Questions and answers on a nanobody against a RidA family protein

The target is a RidA family protein from Actinomycetes, and the chain shown may be only one domain of it. Members of this family are best known for clearing reactive enamine and imine intermediates. The site in question is formed mostly by helical residues, with a short stretch of strand beside them. It is largely greasy, with a few polar and charged groups.

The binder is a nanobody, a single antibody domain that reaches its target mainly through three loops, CDR1, CDR2 and CDR3. Nothing here is measured: a model generates the structures, and binding is predicted by scoring the interfaces in them.

Target sequence: MHPQLDQYVATTEFAFHLAVSSDGLLYTQGVGPVSQTFEVIGGDDLVAQCEFTLKTLDSILEAGGSSRRHLLNWTIYLTDPQGTGEIGSKYLKILPQLCEFVGSHAPTATAAGVSCLFIPGQQIEISAIAKVADS
Starting binder sequence: DVQLVESGGGLVQAGGSLGLSCAASGTISNINVMGWYRQAPGKQREMVATSTSDDYTSYADSAKGRFTISRDNAKNTVYLQMNSLKPEDTAVYYCNYIGLPSFMSARMYWGQGTQVTVSS

The two are predicted to dock like this:
């Protein structure tokens, strides 16, 4: 178990792996702006929540022998608790952060609205598939 | 096929003010983000301020309280009013445009940059 990954998991009892590699591919769990004590980091500010989420994802990718430049796919979940079906404004707010994270190495992507995420107040969660860089 | 033209840079004394302007032309999406980034010599380019087409603004900590981003959607133009300038604000300031021609296909465009120099 990588020490950096333990710093981002709220409880080790339920986290066997933050990421698993197989056949040169790295699969991450859903990553959110969640502290080790199950508190949302960033308050009700989606941009701040996204910043923490991306920092955590970056750390998980590096610990798994990958990087943000080796992303193949990510799925971005954004909350829509009012059920409007219109998450475009939320996506637009975080788009600069997403673009800067991937640079010229953009993965395939899905963005979807959900009524809620696991932690109350959580507005974003990202899961990813990446290529392992060392081989 | 989006072109960005920045203007308004120059030399200013510490404590002074400067206004930047950036006009976008070409194939402009109604759903976009425009913003200002800066790069000092030997440093990485960093975000200063962004403005979404639906009027959400975001600022770097170094800019909060001193800089104001605004936009004119009819002219596809974004502005950065910089007040209380410090020598550490010295950088090339770049205009940035991110358009959403489809839901997940974002294209990022950069201007040529305008120099801002703050003398002590």
């Amino acid at each position: 178990m990588h020490p950096q990954l333990d710093q981002y998991v709220a409880t080790t009892e339920f986290a066997f792996h933050l990421a698993v590699s197989s056949d040169g591919l790295l699969y991450t769990q859903g990553v959110g702006p969640v502290s080790q004590t199950f508190e949302v980091i960033g308050g009700d500010d989606l941009v701040a929540q996204c910043e923490f989420t991306l920092k955590t994802l970056d750390s998980i990718l590096e610990a798994g022998g990958s990087s943000r430049r080796h992303l193949l796919n990510w799925t971005i979940y954004l909350t829509d608790p009012q059920g409007t079906g219109e998450i475009g404004s939320k996506y637009l707010k975080i788009l600069p952060q997403l673009c800067e994270f991937v640079g010229s190495h953009a993965p395939t992507a899905t963005a979807a609205g959900v009524s809620c995420l696991f932690i109350p107040g959580q507005q974003i969660e990202i899961s990813a598939i990446a290529k392992v860089a060392d081989s | 096929d989006v072109q960005l033209v920045e203007s308004g840079g120059g030399l200013v004394q510490a404590g002074g003010s400067l206004g930047l302007s950036c006009a976008a032309s070409g194939t402009i999406s109604n759903i976009n983000v425009m913003g200002w980034y800066r790069q000092a010599p030997g440093k990485q380019r960093e975000m200063v301020a962004t403005s979404t087409s639906d009027d959400y603004t975001s600022y770097a900590d170094s800019a909060k309280g001193r800089f104001t981003i605004s936009r004119d959607n009819a002219k596809n133009t974004v502005y950065l009013q910089m007040n209380s300038l410090k020598p550490e604000d010295t950088a090339v300031y770049y205009c940035n445009y991110i358009g959403l021609p489809s839901f997940m296909s974002a294209r990022m465009y950069w201007g040529q940059g305008t120099q801002v120099t703050v003398s002590s």

Residues are numbered sequentially along each chain, not by an antibody scheme. On the target, the helical part of the site includes V47, S89, Y91, L92, K93, L95, P96, C99 and E100, and the strand part is A109, T110 and A111. On the starting binder, I31 and V33 (CDR1) and T52 (CDR2) pack against target L92, while V33 and T50 also meet P96. D54 hydrogen-bonds to S89, and Y56 lies against V47 and K93. In CDR3, I98 sits among L95, P96 and C99, L100 meets L92, and F103, M104 and M108 touch A111, A109 and C99 respectively. Framework residue Y37 rests on E100.

Each design below changes the parent sequence, meaning the best design so far. A design predicted to bind better becomes the new parent; otherwise the parent stays as it is.

1. The first design is T52V/Y56T/F103Y. In the parent sequence, T52 packs on target L92, Y56 covers V47 and K93, and F103 in CDR3 packs on A111. Up, down, or flat: predicted binding after T52V/Y56T/F103Y?
Result: Down. The parent sequence is kept. The model gives no reliable placement for the three new side chains, so their contacts can't be read. One plausible factor is that threonine at 56 is far smaller than tyrosine and has no ring to cover V47 and K93, but the three substitutions are not separated.

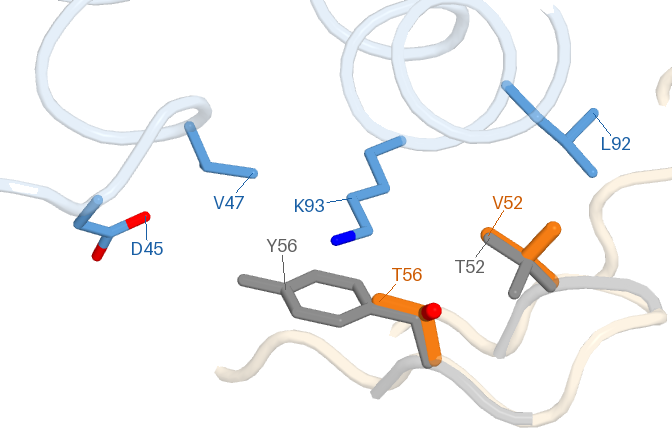
Close-up of Y56T and T52V laid onto the earlier design's pose, near target V47, L92 and K93, with the old side chains gray, the new ones orange and the target's residues blue. The close-ups each come from a single predicted structure, whose polar contacts are dashed; the discussion ignores those that don't recur across predictions.

2. This design is I31E/Y56F/S58N. Binder I31 packs on target L92, Y56 on V47 and K93, and S58, also in CDR2, only grazes V47. Does I31E/Y56F/S58N make this binder stickier to the target, by prediction?
Result: Yes, stickier. All three substitutions are carried forward. The contacts hardly move: E31 still packs on L92, F56 still covers V47 and K93, and N58 still just brushes V47. They therefore don't explain the gain, or say which substitution brings it. They do show that the ring at 56 keeps its place without tyrosine's hydroxyl.

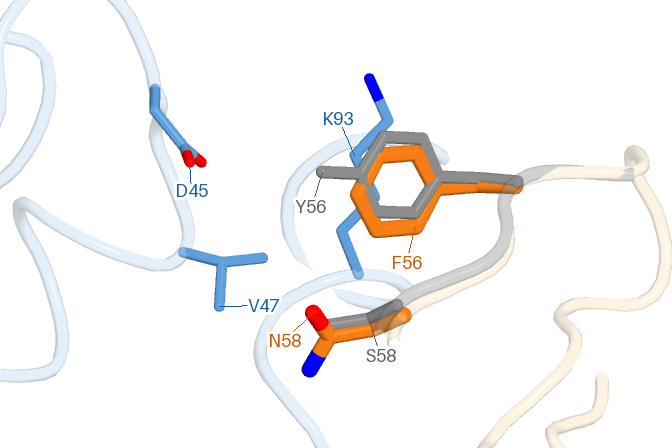
Close-up of Y56F and S58N, with target D45, V47 and K93 drawn.

3. Here a single substitution, D54Y, falls in CDR2. In the parent sequence, the binder's D54 makes a hydrogen bond to target S89. What happens to predicted binding if we go with D54Y?
Result: Binding is predicted to get weaker, and D54 stays. Y54 packs on S89 and L92, but the hydrogen bond is gone, and M104 in CDR3 loses its packing on Y91 and A111. The likely reason is that the bulky ring's new packing doesn't repay the loss of a small, charged hydrogen-bonding partner for S89.

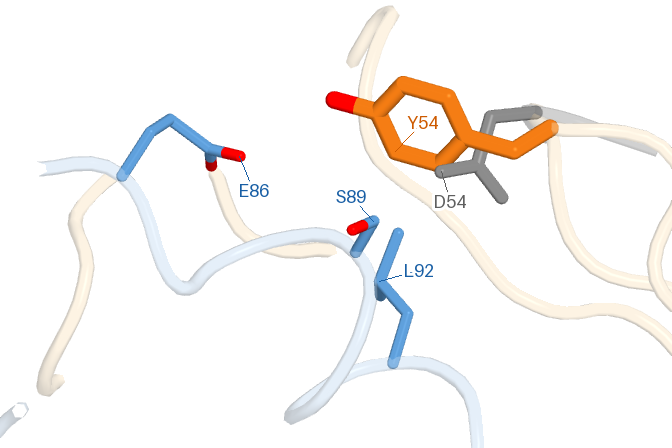
Close-up of D54Y, with target E86, S89 and L92 drawn.

4. The next design, S102G/M104P, changes two CDR3 positions. S102 has no steady contact with the target, while M104 packs on target Y91 and A111. Does the S102G/M104P variant enhance the predicted binding of the binder to the target?
Result: Yes, it is predicted to enhance binding, and both substitutions join the parent sequence. P104 now makes a hydrogen bond to Y91 through its own backbone and packs on Y91 and A109, while neighboring F103 gains packing on Y91. G102 still touches nothing steadily. Proline is rigid and may help hold the loop against Y91, though the share owed to S102G is unknown.

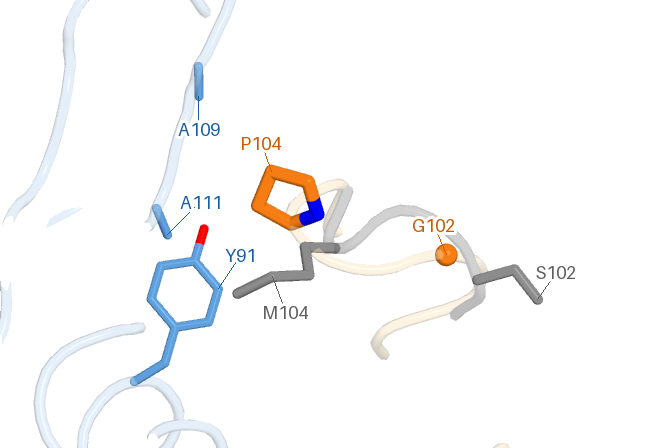
Close-up of M104P and S102G, with target Y91, A109 and A111 drawn.

5. One substitution, G99K, puts a long, positively charged side chain in CDR3, where G99 has no steady contact with the target. Up, down, or flat: predicted binding after G99K?
Result: Down, so G99 is retained. K99 makes no steady contact either, and the contacts don't explain the drop. Perhaps a large charged side chain disturbs the loop where glycine leaves it free, but nothing in the interface shows this directly.

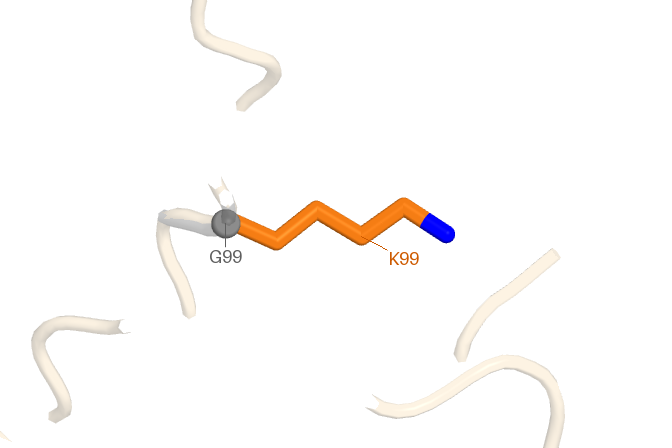
Close-up of G99K, where no target residue is close enough to be drawn.

6. This design is S53H/N58V/P104F. In CDR2, S53 lightly touches target L92 and N58 lightly touches V47. In CDR3, P104 has its backbone hydrogen bond to Y91 and packs on Y91 and A109. Does S53H/N58V/P104F make this binder stickier to the target, by prediction?
Result: No, it is predicted to be much less sticky, and the parent sequence stands. None of the new side chains is placed with confidence. Replacing compact P104 with a larger, more flexible phenylalanine may cost the contacts with Y91 and A109, but the two CDR2 substitutions could also be to blame.

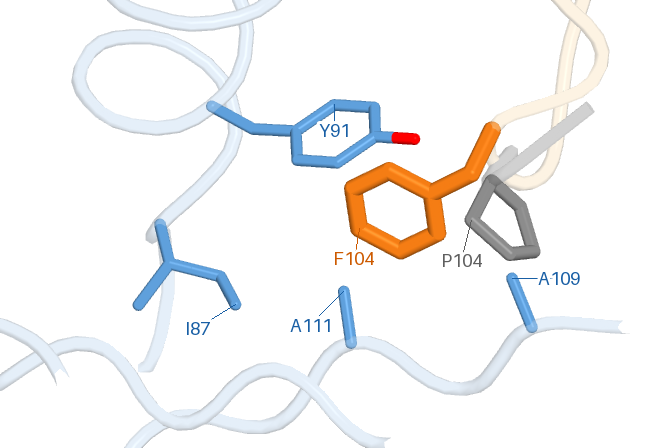
Close-up of P104F, with target I87, Y91, A109 and A111 drawn.

7. M108Q is a lone substitution near the end of CDR3. The binder's M108 packs on target C99. What happens to predicted binding if we go with M108Q?
Result: It is predicted to improve, and Q108 enters the parent sequence. Since this substitution is alone, the gain belongs to it. Yet Q108 only skims C99, so the improvement doesn't come from added contact. A polar side chain may simply suit this spot better than a greasy one.

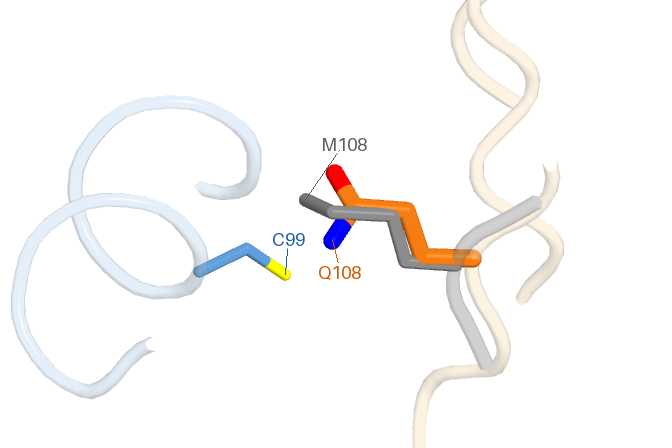
Close-up of M108Q, with target C99 drawn.

8. The design F56V/I98V trims two greasy side chains. F56 in CDR2 covers target V47 and K93, and I98 in CDR3 packs among L95, P96 and C99. Does the F56V/I98V variant enhance the predicted binding of the binder to the target?
Result: No, it is predicted to reduce binding sharply, and both original residues remain. The model can't place either valine reliably. Valine is smaller than phenylalanine or isoleucine, so both positions probably fill their share of the surface less well. How much each one contributes is not resolved.

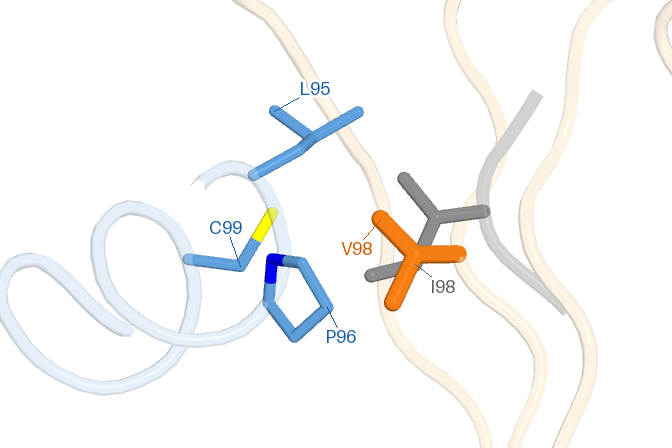
Close-up of I98V, with target L95, P96 and C99 drawn.

9. T52L is tested alone. The binder's T52, in CDR2, packs on target L92. Up, down, or flat: predicted binding after T52L?
Result: Down, and by a wide margin, so T52 is kept. There is no trustworthy position for L52. It might seem that a greasier residue should suit L92, but leucine is bulkier than threonine and lacks its hydroxyl. The loss of that polar group may matter here, although no hydrogen bond from T52 is seen.

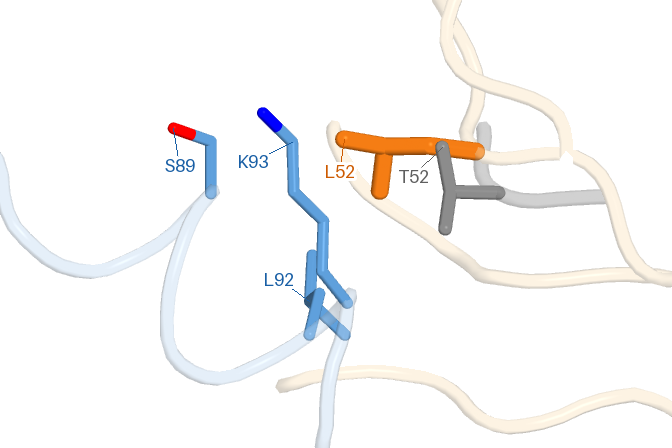
Close-up of T52L, with target S89, L92 and K93 drawn.

10. Next is S53Y/L100K. S53 has only a light touch on target L92, whereas L100 in CDR3 packs on Y91, L92 and L95. Does S53Y/L100K make this binder stickier to the target, by prediction?
Result: No, it is predicted to be far less sticky, and the parent sequence is unchanged. Y53 now packs on L92 and T52 gains K93, but K100 keeps only a slight touch on L92. E31 loses L92, D54 loses its hydrogen bond to S89, and F103 loses Y91. A charged lysine is a poor match for a greasy patch, which probably contributes, though S53Y isn't ruled out.

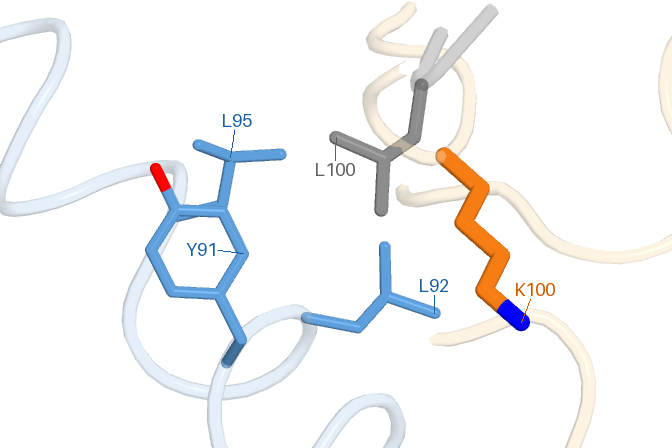
Close-up of L100K, with target Y91, L92 and L95 drawn.

11. V33W/N58W brings in two tryptophans. V33 in CDR1 packs on target L92 and P96, and N58 in CDR2 lightly meets V47. What happens to predicted binding if we go with V33W/N58W?
Result: Binding is predicted to get much weaker, so V33 and N58 stay. Neither tryptophan has a dependable placement. Tryptophan is far larger than valine or asparagine, and the likely trouble is a lack of room at one or both positions.

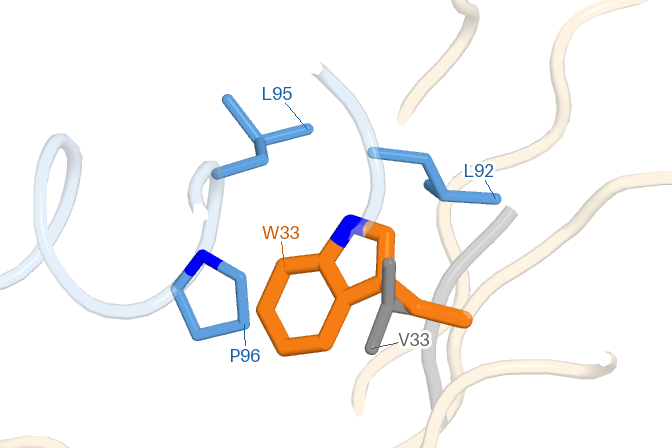
Close-up of V33W, with target L92, L95 and P96 drawn.

12. The design D54N/N58F/F103L touches two loops. D54 hydrogen-bonds to target S89, N58 brushes V47, and F103 packs on Y91 and A111. Does the D54N/N58F/F103L variant enhance the predicted binding of the binder to the target?
Result: No, it is predicted to reduce binding strongly, and none of the three is adopted. Their contacts can't be read with confidence. Asparagine resembles aspartate in size but has no negative charge, so a weakened link to S89 is one possible cause among three.

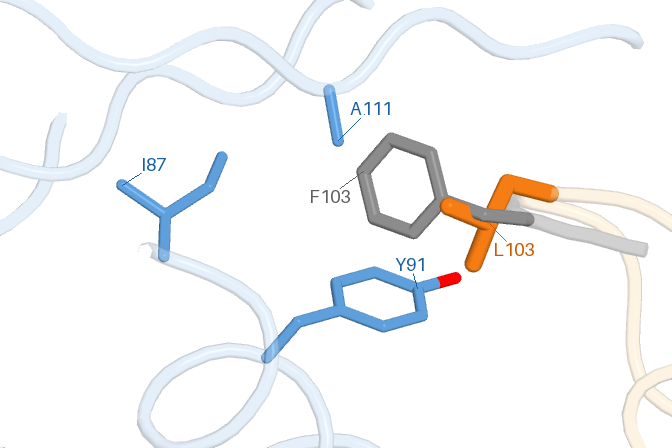
Close-up of F103L, with target I87, Y91 and A111 drawn.

13. P101V/F103G alters CDR3 again. P101 has no steady contact with the target, while F103 packs on target Y91 and A111. Up, down, or flat: predicted binding after P101V/F103G?
Result: Up, and both substitutions are carried forward. Neither V101 nor G103 holds a steady contact, so the design is predicted to do better while giving up the phenylalanine's packing. The contacts don't explain this. Glycine may let the loop settle more easily, but the effect of P101V is not separated.

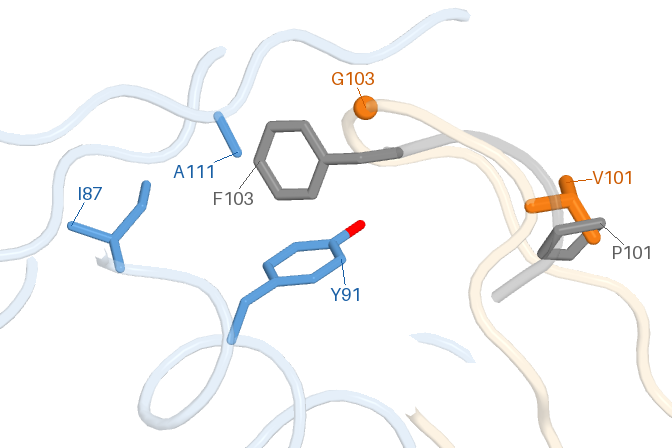
Close-up of F103G and P101V, with target I87, Y91 and A111 drawn.

14. S53V/N58I makes two CDR2 positions greasier. S53 and N58 just reach target L92 and V47 respectively. Does S53V/N58I make this binder stickier to the target, by prediction?
Result: No, less sticky, and the parent sequence holds. I58 does pack on V47, and P104 gains A111, while V53 still barely reaches L92. More contact thus comes with a weaker prediction. Losing polar side chains at these lightly touching positions may be the cost.

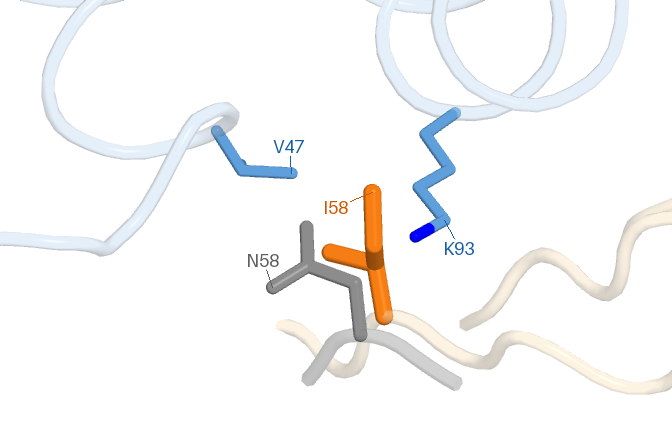
Close-up of N58I, with target V47 and K93 drawn.

15. G99K/S105N returns to position 99, now alongside a second CDR3 substitution. Neither G99 nor S105 has a steady contact with the target. What happens to predicted binding if we go with G99K/S105N?
Result: Nothing really; it's predicted to be roughly unchanged, and the parent sequence remains. K99 and N105 touch nothing steadily. P104 gains A111 while L100 loses L95, a small exchange that fits a flat result.

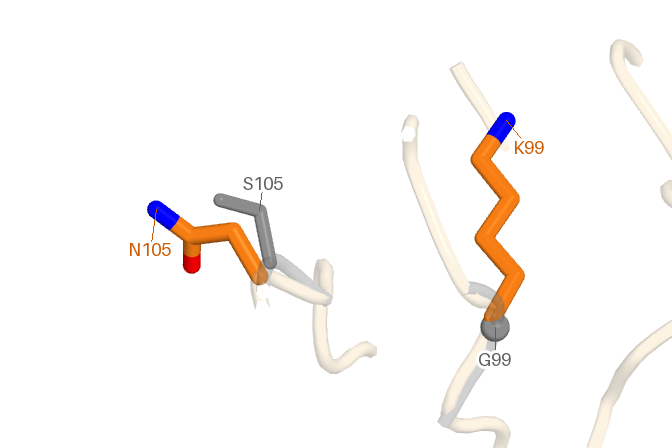
Close-up of G99K and S105N, where no target residue is close enough to be drawn.

The best design overall is the one that adds P101V/F103G. Relative to the start it carries I31E, Y56F, S58N, P101V, S102G, F103G, M104P and M108Q, and it is predicted to bind far better.

Final binder sequence: DVQLVESGGGLVQAGGSLGLSCAASGTISNENVMGWYRQAPGKQREMVATSTSDDFTNYADSAKGRFTISRDNAKNTVYLQMNSLKPEDTAVYYCNYIGLVGGPSARQYWGQGTQVTVSS

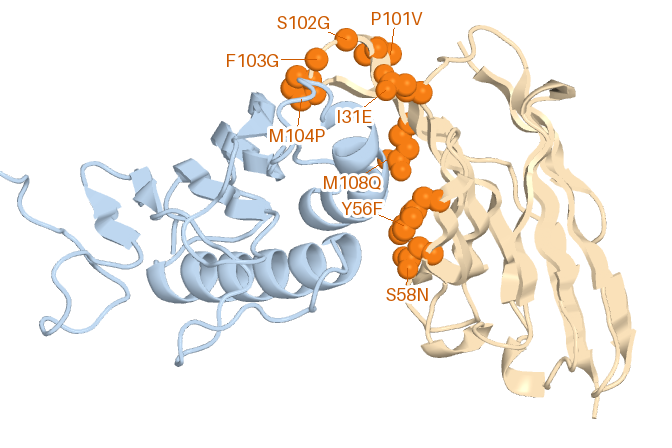
The whole final complex, with the target in pale blue, the binder in pale orange and the side chains that differ from the start as orange spheres.

What this target wants from a binder

The predictions favor a compact, greasy core with a few well-placed polar groups. In CDR3, keep I98 against target L95, P96 and C99, and L100 against Y91, L92 and L95. Shortening the first or charging the second appears only in designs that fall sharply, each with another substitution. P104 adds a backbone hydrogen bond to Y91 and packing on Y91, A109 and T110. It arrives in an improved design, and phenylalanine there appears in a much weaker one.

In CDR2, position 56 favors an aromatic ring over V47 and K93: phenylalanine does well, while threonine and valine occur only in weaker designs. Keep T52 against L92, since leucine alone is sharply worse and valine belongs to a losing set. Keep D54 for its hydrogen bond to S89: tyrosine alone is worse, and asparagine sits in a losing set. Positions 53 and 58 favor small or polar side chains. Histidine, tyrosine and valine at 53, and valine, isoleucine, phenylalanine and tryptophan at 58, all occur in weaker designs, though never alone.

In CDR1, a modest V33 against P96 looks safer than tryptophan, and glutamate is accepted at 31 beside L92. Glutamine is favored at 108, and glycine is accepted at 103 even though it gives up contact. Lysine at 99 is worse alone but neutral alongside S105N in a later parent, so it offers no clear benefit.

Above all, avoid putting charge on the greasy patch or bulk where the fit is close, and don't assume that more contact means better predicted binding.